A tryptophan, with its broad aromatic ring, lay on a strand of the site considered here, in the company of a methionine, a valine and several polar loop residues. The target was the putative glyoxalase superfamily protein PhnB from Pseudonocardiaceae, possibly a single domain of it, and the binder was a 120-residue nanobody. Every structure and binding outcome below was computed, and none was measured in the laboratory.

Target sequence: MIWPCLMYRDAEAARVFLTEVFGFTEKVTVRDGDRIAHAEVAWPEGGGIMYGTVGNHPDYPQQVPGTQWVCVYTKDPDAVHERAVAAKATVMTEPYDAEYGARNVAIADSEGNVWTFGTYQGA

Starting nanobody: EVQLVESGGGLVQAGGSLRLSCAASGFTDPILTMTWYRQAPGKEREWVAAINLLDLTDYADSVKGRFTISRDNSKNTVYLQMNSLKPEDTAVYYCNVYVLLDAVSSANYWGQGTQVTVSS

A model of the two together, with the target as the first chain:
């Protein structure tokens, strides 16, 4: 099992977005004052991510917030799309059927990371 | 046809300012990130500044506080305001556009570059 680690400039906004818009389940949230130091969310259909707060510090070009791309398996990408539209999230790619038999949608999170929700489970 | 056209380069004395523009045309796919890179003679191309689809920006340490990236969504144009220029900022400046082709593929497009020369 793989757990991607994401960094957010505003992890509280990300927490709300991940749980209320995408539909992740909160598992762990560790705070240092009003800042999220470490958090874990699970996807109902398996897997999850870890995330936390990062400052806009120049020493991590690969850690620049808003530059990650995550693919999530779901049997129902249209349901995620409906929640995203209702929340006025940025839909990058409207739901479509790929020639290899998958249905996909791509949505930007609160900081512009791209999340692809699709029916393809990998080879 | 997809095109990226940089402009605004030139010769300027140290301490001066320039504003670079990168006009993007022909893109039918969503643009995720617009980025400025630069390359001095004999050196590797280096990342300078970026702005994403939600206007989140970041800068290389060497330019932070002196350069500002911005964009005009109505024109698909990104700008780099360069203040307090130093001779070490001399380089060809390249615009890069990172687009989402579909939910699982992407592409980078590069401009031809614009020369910035800062004299002491």
């Amino acid at each position: 099992m793989i757990w991607p680690c994401l960094m957010y400039r505003d992890a509280e906004a990300a927490r709300v977005f991940l749980t209320e818009v995408f539909g992740f389940t909160e598992k762990v949230t560790v705070r240092d004052g009003d800042r999220i130091a470490h958090a874990e969310v699970a996807w109902p259909e398996g897997g999850g991510i870890m995330y936390g707060t990062v400052g806009n510090h120049p020493d991590y070009p690969q850690q620049v917030p808003g530059t990650q791309w995550v693919c999530v398996y779901t049997k129902d990408p249209d349901a995620v799309h409906e929640r995203a539209v209702a929340a006025k999230a940025t839909v990058m790619t409207e739901p479509y059927d790929a020639e290899y038999g998958a249905r996909n949608v791509a949505i930007a999170d609160s900081e512009g990371n791209v999340w692809t929700f699709g029916t393809y489970q990998g080879a | 046809e997809v095109q990226l056209v940089e402009s605004g380069g030139g010769l300027v004395q140290a301490g001066g300012s320039l504003r670079l523009s990168c006009a993007a045309s022909g893109f039918t796919d969503p643009i995720l990130t617009m980025t400025w890179y630069r390359q001095a003679p004999g050196k590797e191309r280096e990342w300078v500044a970026a702005i994403n689809l939600l206007d989140l920006t970041d800068y290389a340490d060497s330019v932070k506080g002196r350069f500002t990236i911005s964009r005009d969504n109505s024109k698909n144009t990104v700008y780099l305001q360069m203040n307090s220029l130093k001779p070490e900022d001399t380089a060809v400046y390249y615009c890069n556009v990172y687009v989402l082709l579909d939910a699982v593929s992407s592409a980078n497009y590069w401009g031809q570059g614009t020369q910035v020369t800062v004299s002491s």

Numbering runs sequentially along each chain and follows no antibody scheme. In the starting model, the binder's CDR3 lay across that tryptophan, target W69, and its CDR1 met target M92 and V114. CDR2 faced the loops carrying target R9, P65 and E111. Each variant was made from the best design so far, the incumbent, and compared with it. All swaps were in the binder.

With S105T swapped in, the binder was predicted to bind much like the incumbent. Serine at this CDR3 position only grazed target W69, and threonine did the same. The added methyl group apparently found nothing to do, and the starting design remained the incumbent.

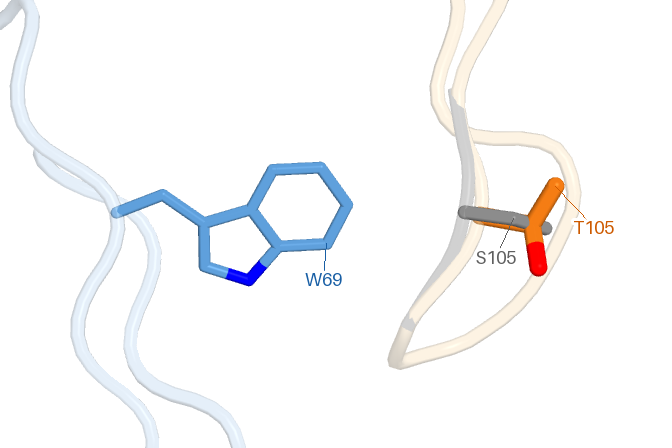
S105T beside target W69, with the old side chain in gray, the new one in orange and the target in blue. Dashes in these pictures mark polar contacts in a single prediction; the text counts only contacts that most of the models share.

The T57S variant was modelled as engaging the target about as strongly as the incumbent did. This CDR2 residue hydrogen-bonded to target R9 through its backbone, which a change of side chain need not disturb. Serine preserved the bond, and the swap was set aside.

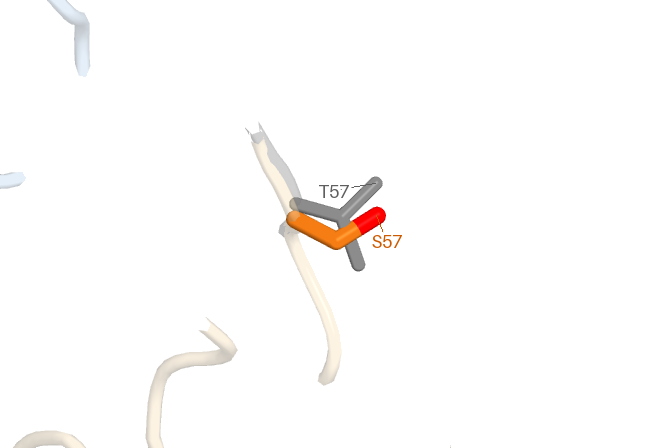
T57S, with no target residue near enough to be drawn.

Following L100M, the target was expected to be bound better. Leucine in CDR3 had rested against target W69, M92 and V114. Methionine kept those partners and also reached T93 and A106, probably because its longer, unbranched chain could follow this largely nonpolar surface further. Binder A103 gained a backbone hydrogen bond to target W69, while binder L32 lost touch with M92. This variant became the incumbent.

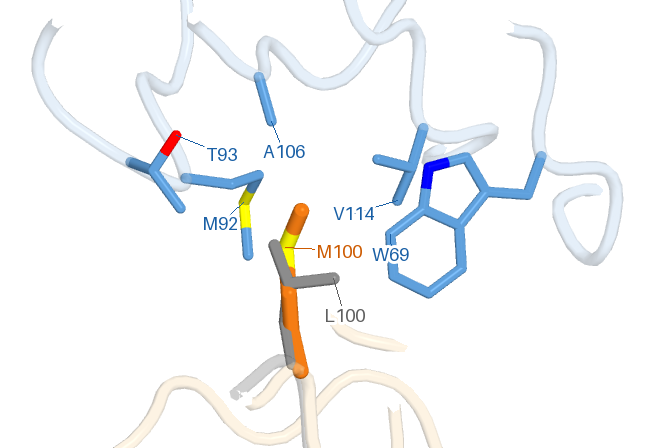
L100M among target W69, M92, T93, A106 and V114.

The predicted effect of M100E on affinity was detrimental. Glutamate still met target W69 and M92 and formed a hydrogen bond to T93, but it gave up A106 and V114. Binder A103 also lost its backbone bond to target Y96 and its contact with T116. A new salt bridge between binder D58 and target R9 did not make up the difference. Placing a carboxylate among nonpolar groups costs it much of its hydration, a likely reason for the decline. Methionine stayed.

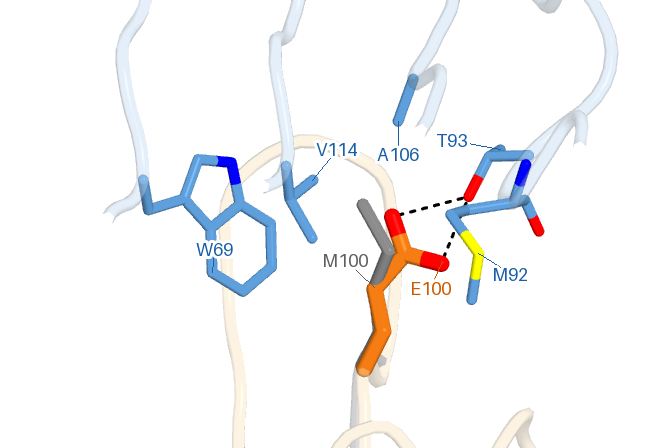
M100E with target W69, M92, T93, A106 and V114.

Under T57K, the computed affinity hardly moved. Lysine made the same backbone bond to target R9 that threonine had, and binder N52 picked up a hydrogen bond to the backbone of target G66. Neither the new charge nor the extra bond brought a clear advantage, so threonine was retained.

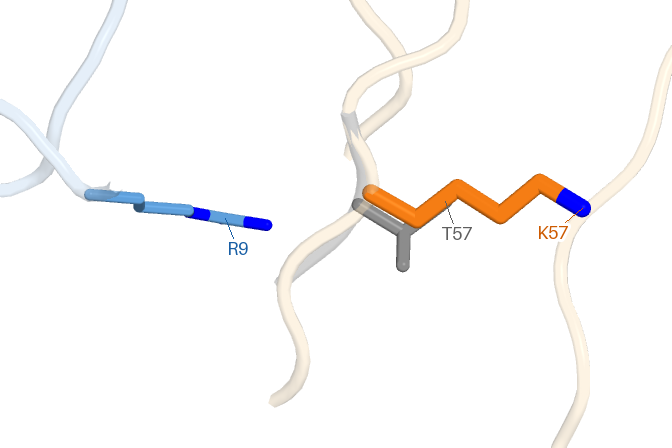
T57K near target R9.

Relative to the incumbent, D102F+V104W was predicted to bind far worse. Both original CDR3 residues had lain at the fringe of the interface, D102 brushing target W69, T93 and Y96, and V104 brushing target W69, C71, Y100 and T116. With the aromatic pair installed, the binder could not be placed on the target with confidence. The rings may have crowded the site or reshaped the loop, but neither could be blamed individually. Both were discarded.

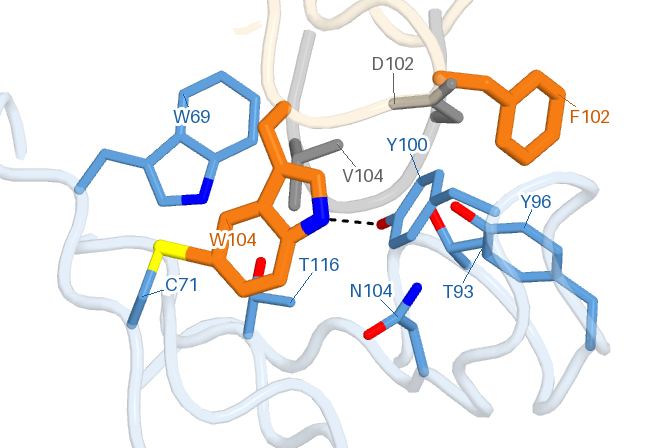
D102F+V104W with target W69, C71, T93, Y96, Y100, N104 and T116.

Swapping in S105L left predicted binding about where it was. Like serine and threonine, leucine only skimmed target W69, and binder A103 slipped away from target T116. Being near an aromatic ring was evidently not enough to make a greasier side chain useful. Serine stayed.

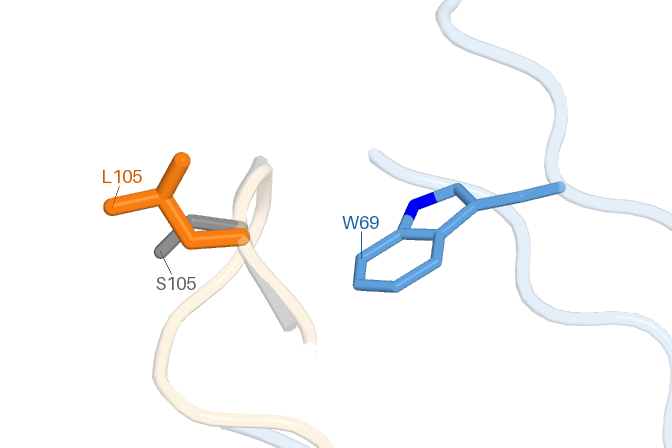
S105L beside target W69.

The N52I variant was predicted to engage the target far less strongly than the incumbent did. Asparagine in CDR2 had hydrogen-bonded to the backbone of target E111. Isoleucine has no polar side-chain group to offer, and the variant yielded no reliable binding pose. This suggested that the target's loop backbone needed a polar partner of suitable shape, and asparagine was kept.

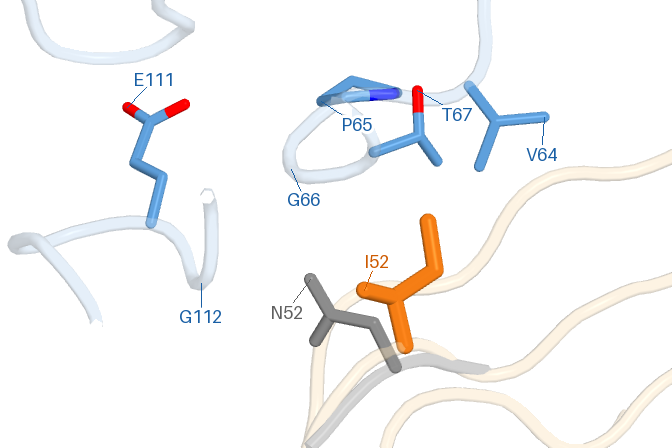
N52I, overlaid on the incumbent's pose, with target V64, P65, G66, T67, E111 and G112.

Following Y59D, the target was expected to be bound about as well as before. The CDR2 tyrosine had made only glancing contact with target Q62, and aspartate made no consistent contact at all. Binder A103 again parted from target T116. The ring seemed to have contributed little, and the incumbent stood.

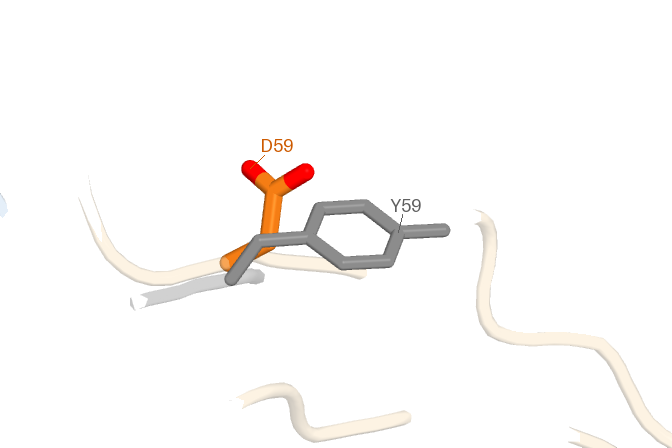
Y59D, with no target residue within drawing distance.

The computed effect of P30K on affinity was beneficial. Proline in CDR1 had leaned on target M92, whereas lysine had no lasting partner in this model. Elsewhere, binder D58 formed a salt bridge with target R9, and binder A103 lost its contact with T116. These contacts did not readily explain the gain, although removing proline may have let the loop settle differently. The variant became the incumbent, carrying P30K+L100M.

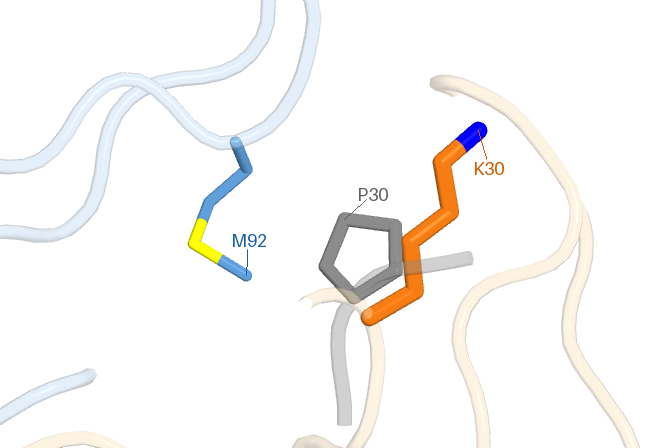
P30K near target M92.

Under L56G, predicted affinity stayed essentially level. Leucine in CDR2 had lain against target R9, P65 and E111, and glycine kept none of these contacts. The surroundings shifted as well. Binder N52 exchanged its packing against target P65 for a hydrogen bond to the G66 backbone, and binder D58 left its salt bridge to replace binder W47 against target V64. Either these adjustments compensated or the leucine had been worth little. The swap was not adopted.

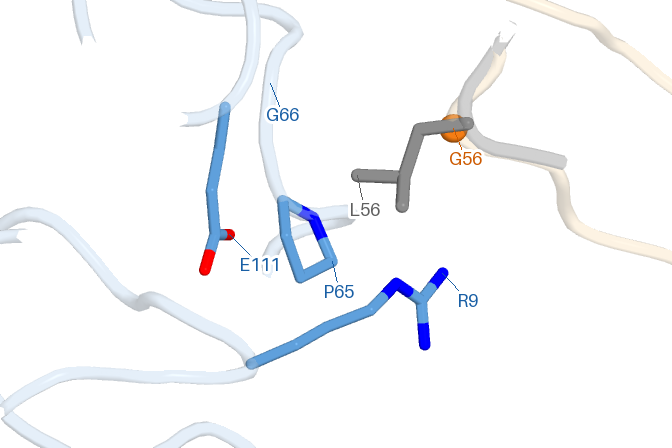
L56G with target R9, P65, G66 and E111.

Relative to the incumbent, N52R was computed to bind far worse. In this incumbent, asparagine bonded to the backbones of target P65 and E111. Arginine kept the P65 bond and reached T67, but lost the E111 bond and brought a positive charge close to target R9. Binder L56 came away from R9 and P65, and binder W47 from V64. Repulsion probably added to the damage, but taken with N52I, the result pointed to a need for a compact polar group able to bond to E111. Asparagine remained.

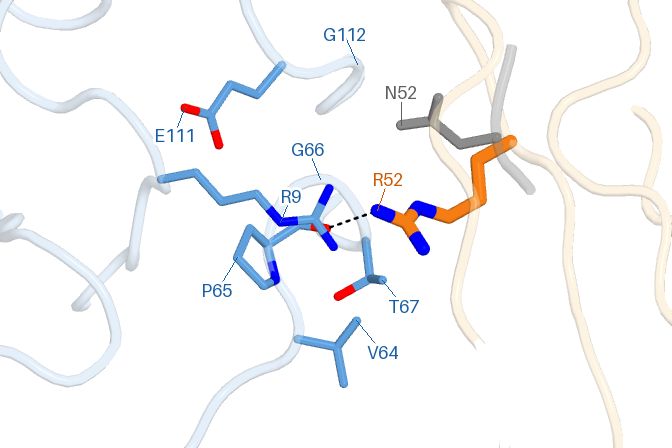
N52R among target R9, V64, P65, G66, T67, E111 and G112.

With L54G+M100P swapped in, the binder was predicted to be far weaker. In the incumbent, L54 of CDR2 touched target E111 and G112, while M100 covered W69, M92 and T93. The variant had no dependable docked arrangement. Proline would both shorten the side chain at 100 and constrain CDR3, and glycine could loosen CDR2, but their effects could not be separated. Neither was carried forward.

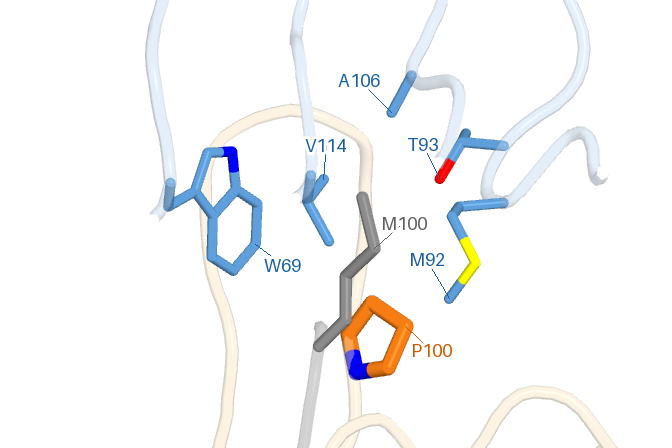
The M100P swap with target W69, M92, T93, A106 and V114.

The L32I+L54A variant was modelled as engaging the target more strongly than the incumbent did. In CDR1, leucine had by then been touching only target W69, and isoleucine reached V114 as well. In CDR2, alanine kept the contact with target E111 but released G112. Binder N52 and D58 shifted as they had under L56G, gaining target G66 and V64 respectively, while the N52 packing against P65, the W47 contact and the salt bridge disappeared. A better nonpolar fit at 32 was plausible, as was relief from bulk at 54, but neither swap was tested alone. Both entered the new incumbent.

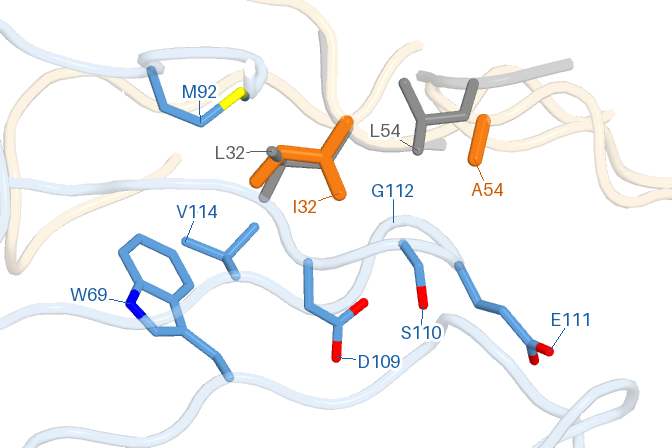
L32I+L54A with target W69, M92, D109, S110, E111, G112 and V114.

Following T57R, the target was expected to be bound about as well as by the incumbent. The backbone bond to target R9 survived once more, although binder D58 lost contact with V64. Arginine's charge carried no evident penalty here, presumably because position 57 worked through its main chain. Threonine stayed.

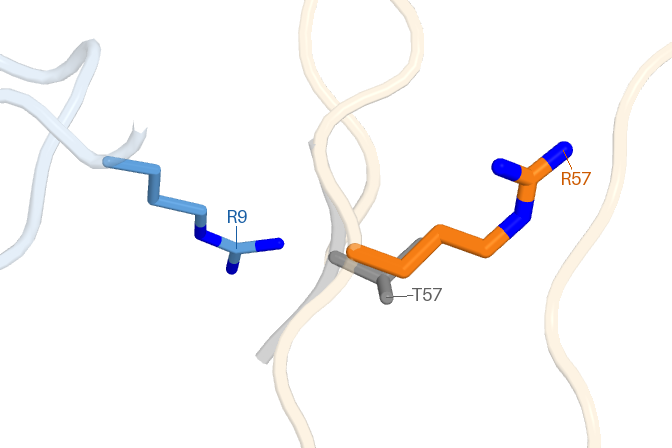
T57R near target R9.

The predicted effect of L53N on affinity was negligible. Leucine in CDR2 had nestled against target M92, A108 and G112. Asparagine, of similar size, lost A108 but kept the others and added a hydrogen bond to the G112 backbone. The polar gain appeared to balance the lost packing, and leucine was retained.

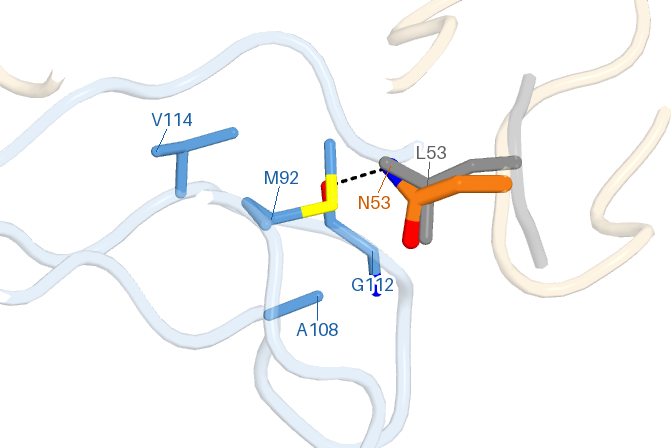
L53N with target M92, A108, G112 and V114.

Under D102V, the computed affinity moved downward. Valine, like aspartate, made only faint contact with target W69, T93 and Y96. Binder K30 gained a hydrogen bond to the backbone of target M92 and binder A103 gained contact with T93, but binder I32 lost W69. The local contacts offered no clear explanation, though aspartate may have suited the shape or solvent exposure of CDR3 better. It was kept.

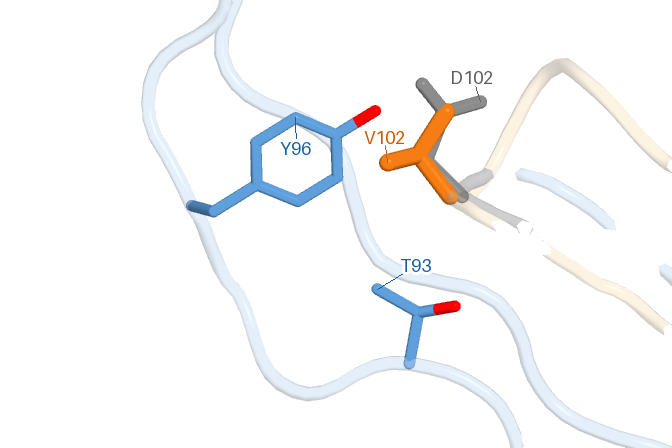
D102V beside target T93 and Y96.

Relative to the incumbent, L53F was predicted to bind far worse. Phenylalanine kept leucine's contacts with target M92, A108 and G112 and added T90, so lost contacts could not account for the result. Since asparagine had been tolerated, the rigid ring was probably too bulky for this spot. The swap was rejected.

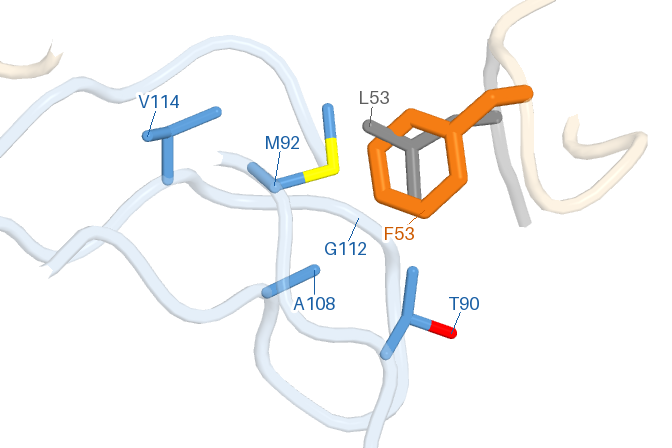
L53F with target T90, M92, A108, G112 and V114.

The best design overall therefore carried P30K+L32I+L54A+L100M. It was predicted to bind far better than the starting nanobody, with moderate confidence in the modelled interface, where binder K30 now lay against target M92.

Final nanobody: EVQLVESGGGLVQAGGSLRLSCAASGFTDKIITMTWYRQAPGKEREWVAAINLADLTDYADSVKGRFTISRDNSKNTVYLQMNSLKPEDTAVYYCNVYVMLDAVSSANYWGQGTQVTVSS

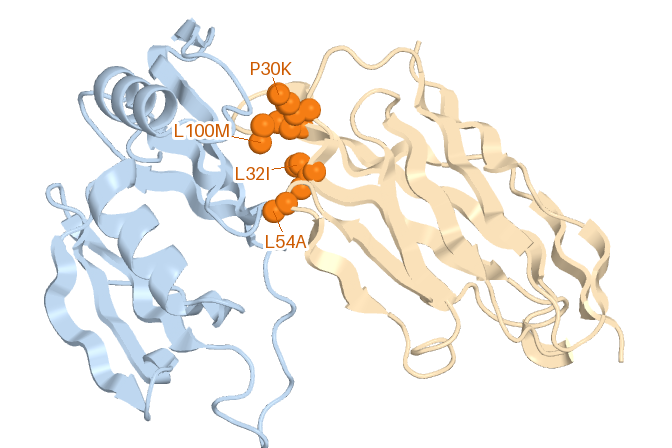
The whole final complex, with the target in pale blue, the binder in pale orange and the side chains that differ from the start as orange spheres.

The predictions favored a binder that covered target W69, M92 and V114 with well-fitted nonpolar side chains. Methionine served best among the residues tried at binder position 100, supported by isoleucine at 32, which was favored together with alanine at 54. On the loop side they favored asparagine at 52, bonded to the backbone of target E111, and a medium-sized residue at 53, whether leucine or asparagine. Lysine was preferred to proline at 30 and aspartate to valine at 102, for reasons less clear. Binder positions 57 and 103 contributed backbone hydrogen bonds, the former to target R9 and the latter to Y96 and T116, while 56, 57, 59 and 105 tolerated the side chains tried. The changes to avoid were a negative charge at 100, isoleucine or arginine at 52, an aromatic ring at 53, paired aromatics at 102 and 104, and glycine at 54 combined with proline at 100.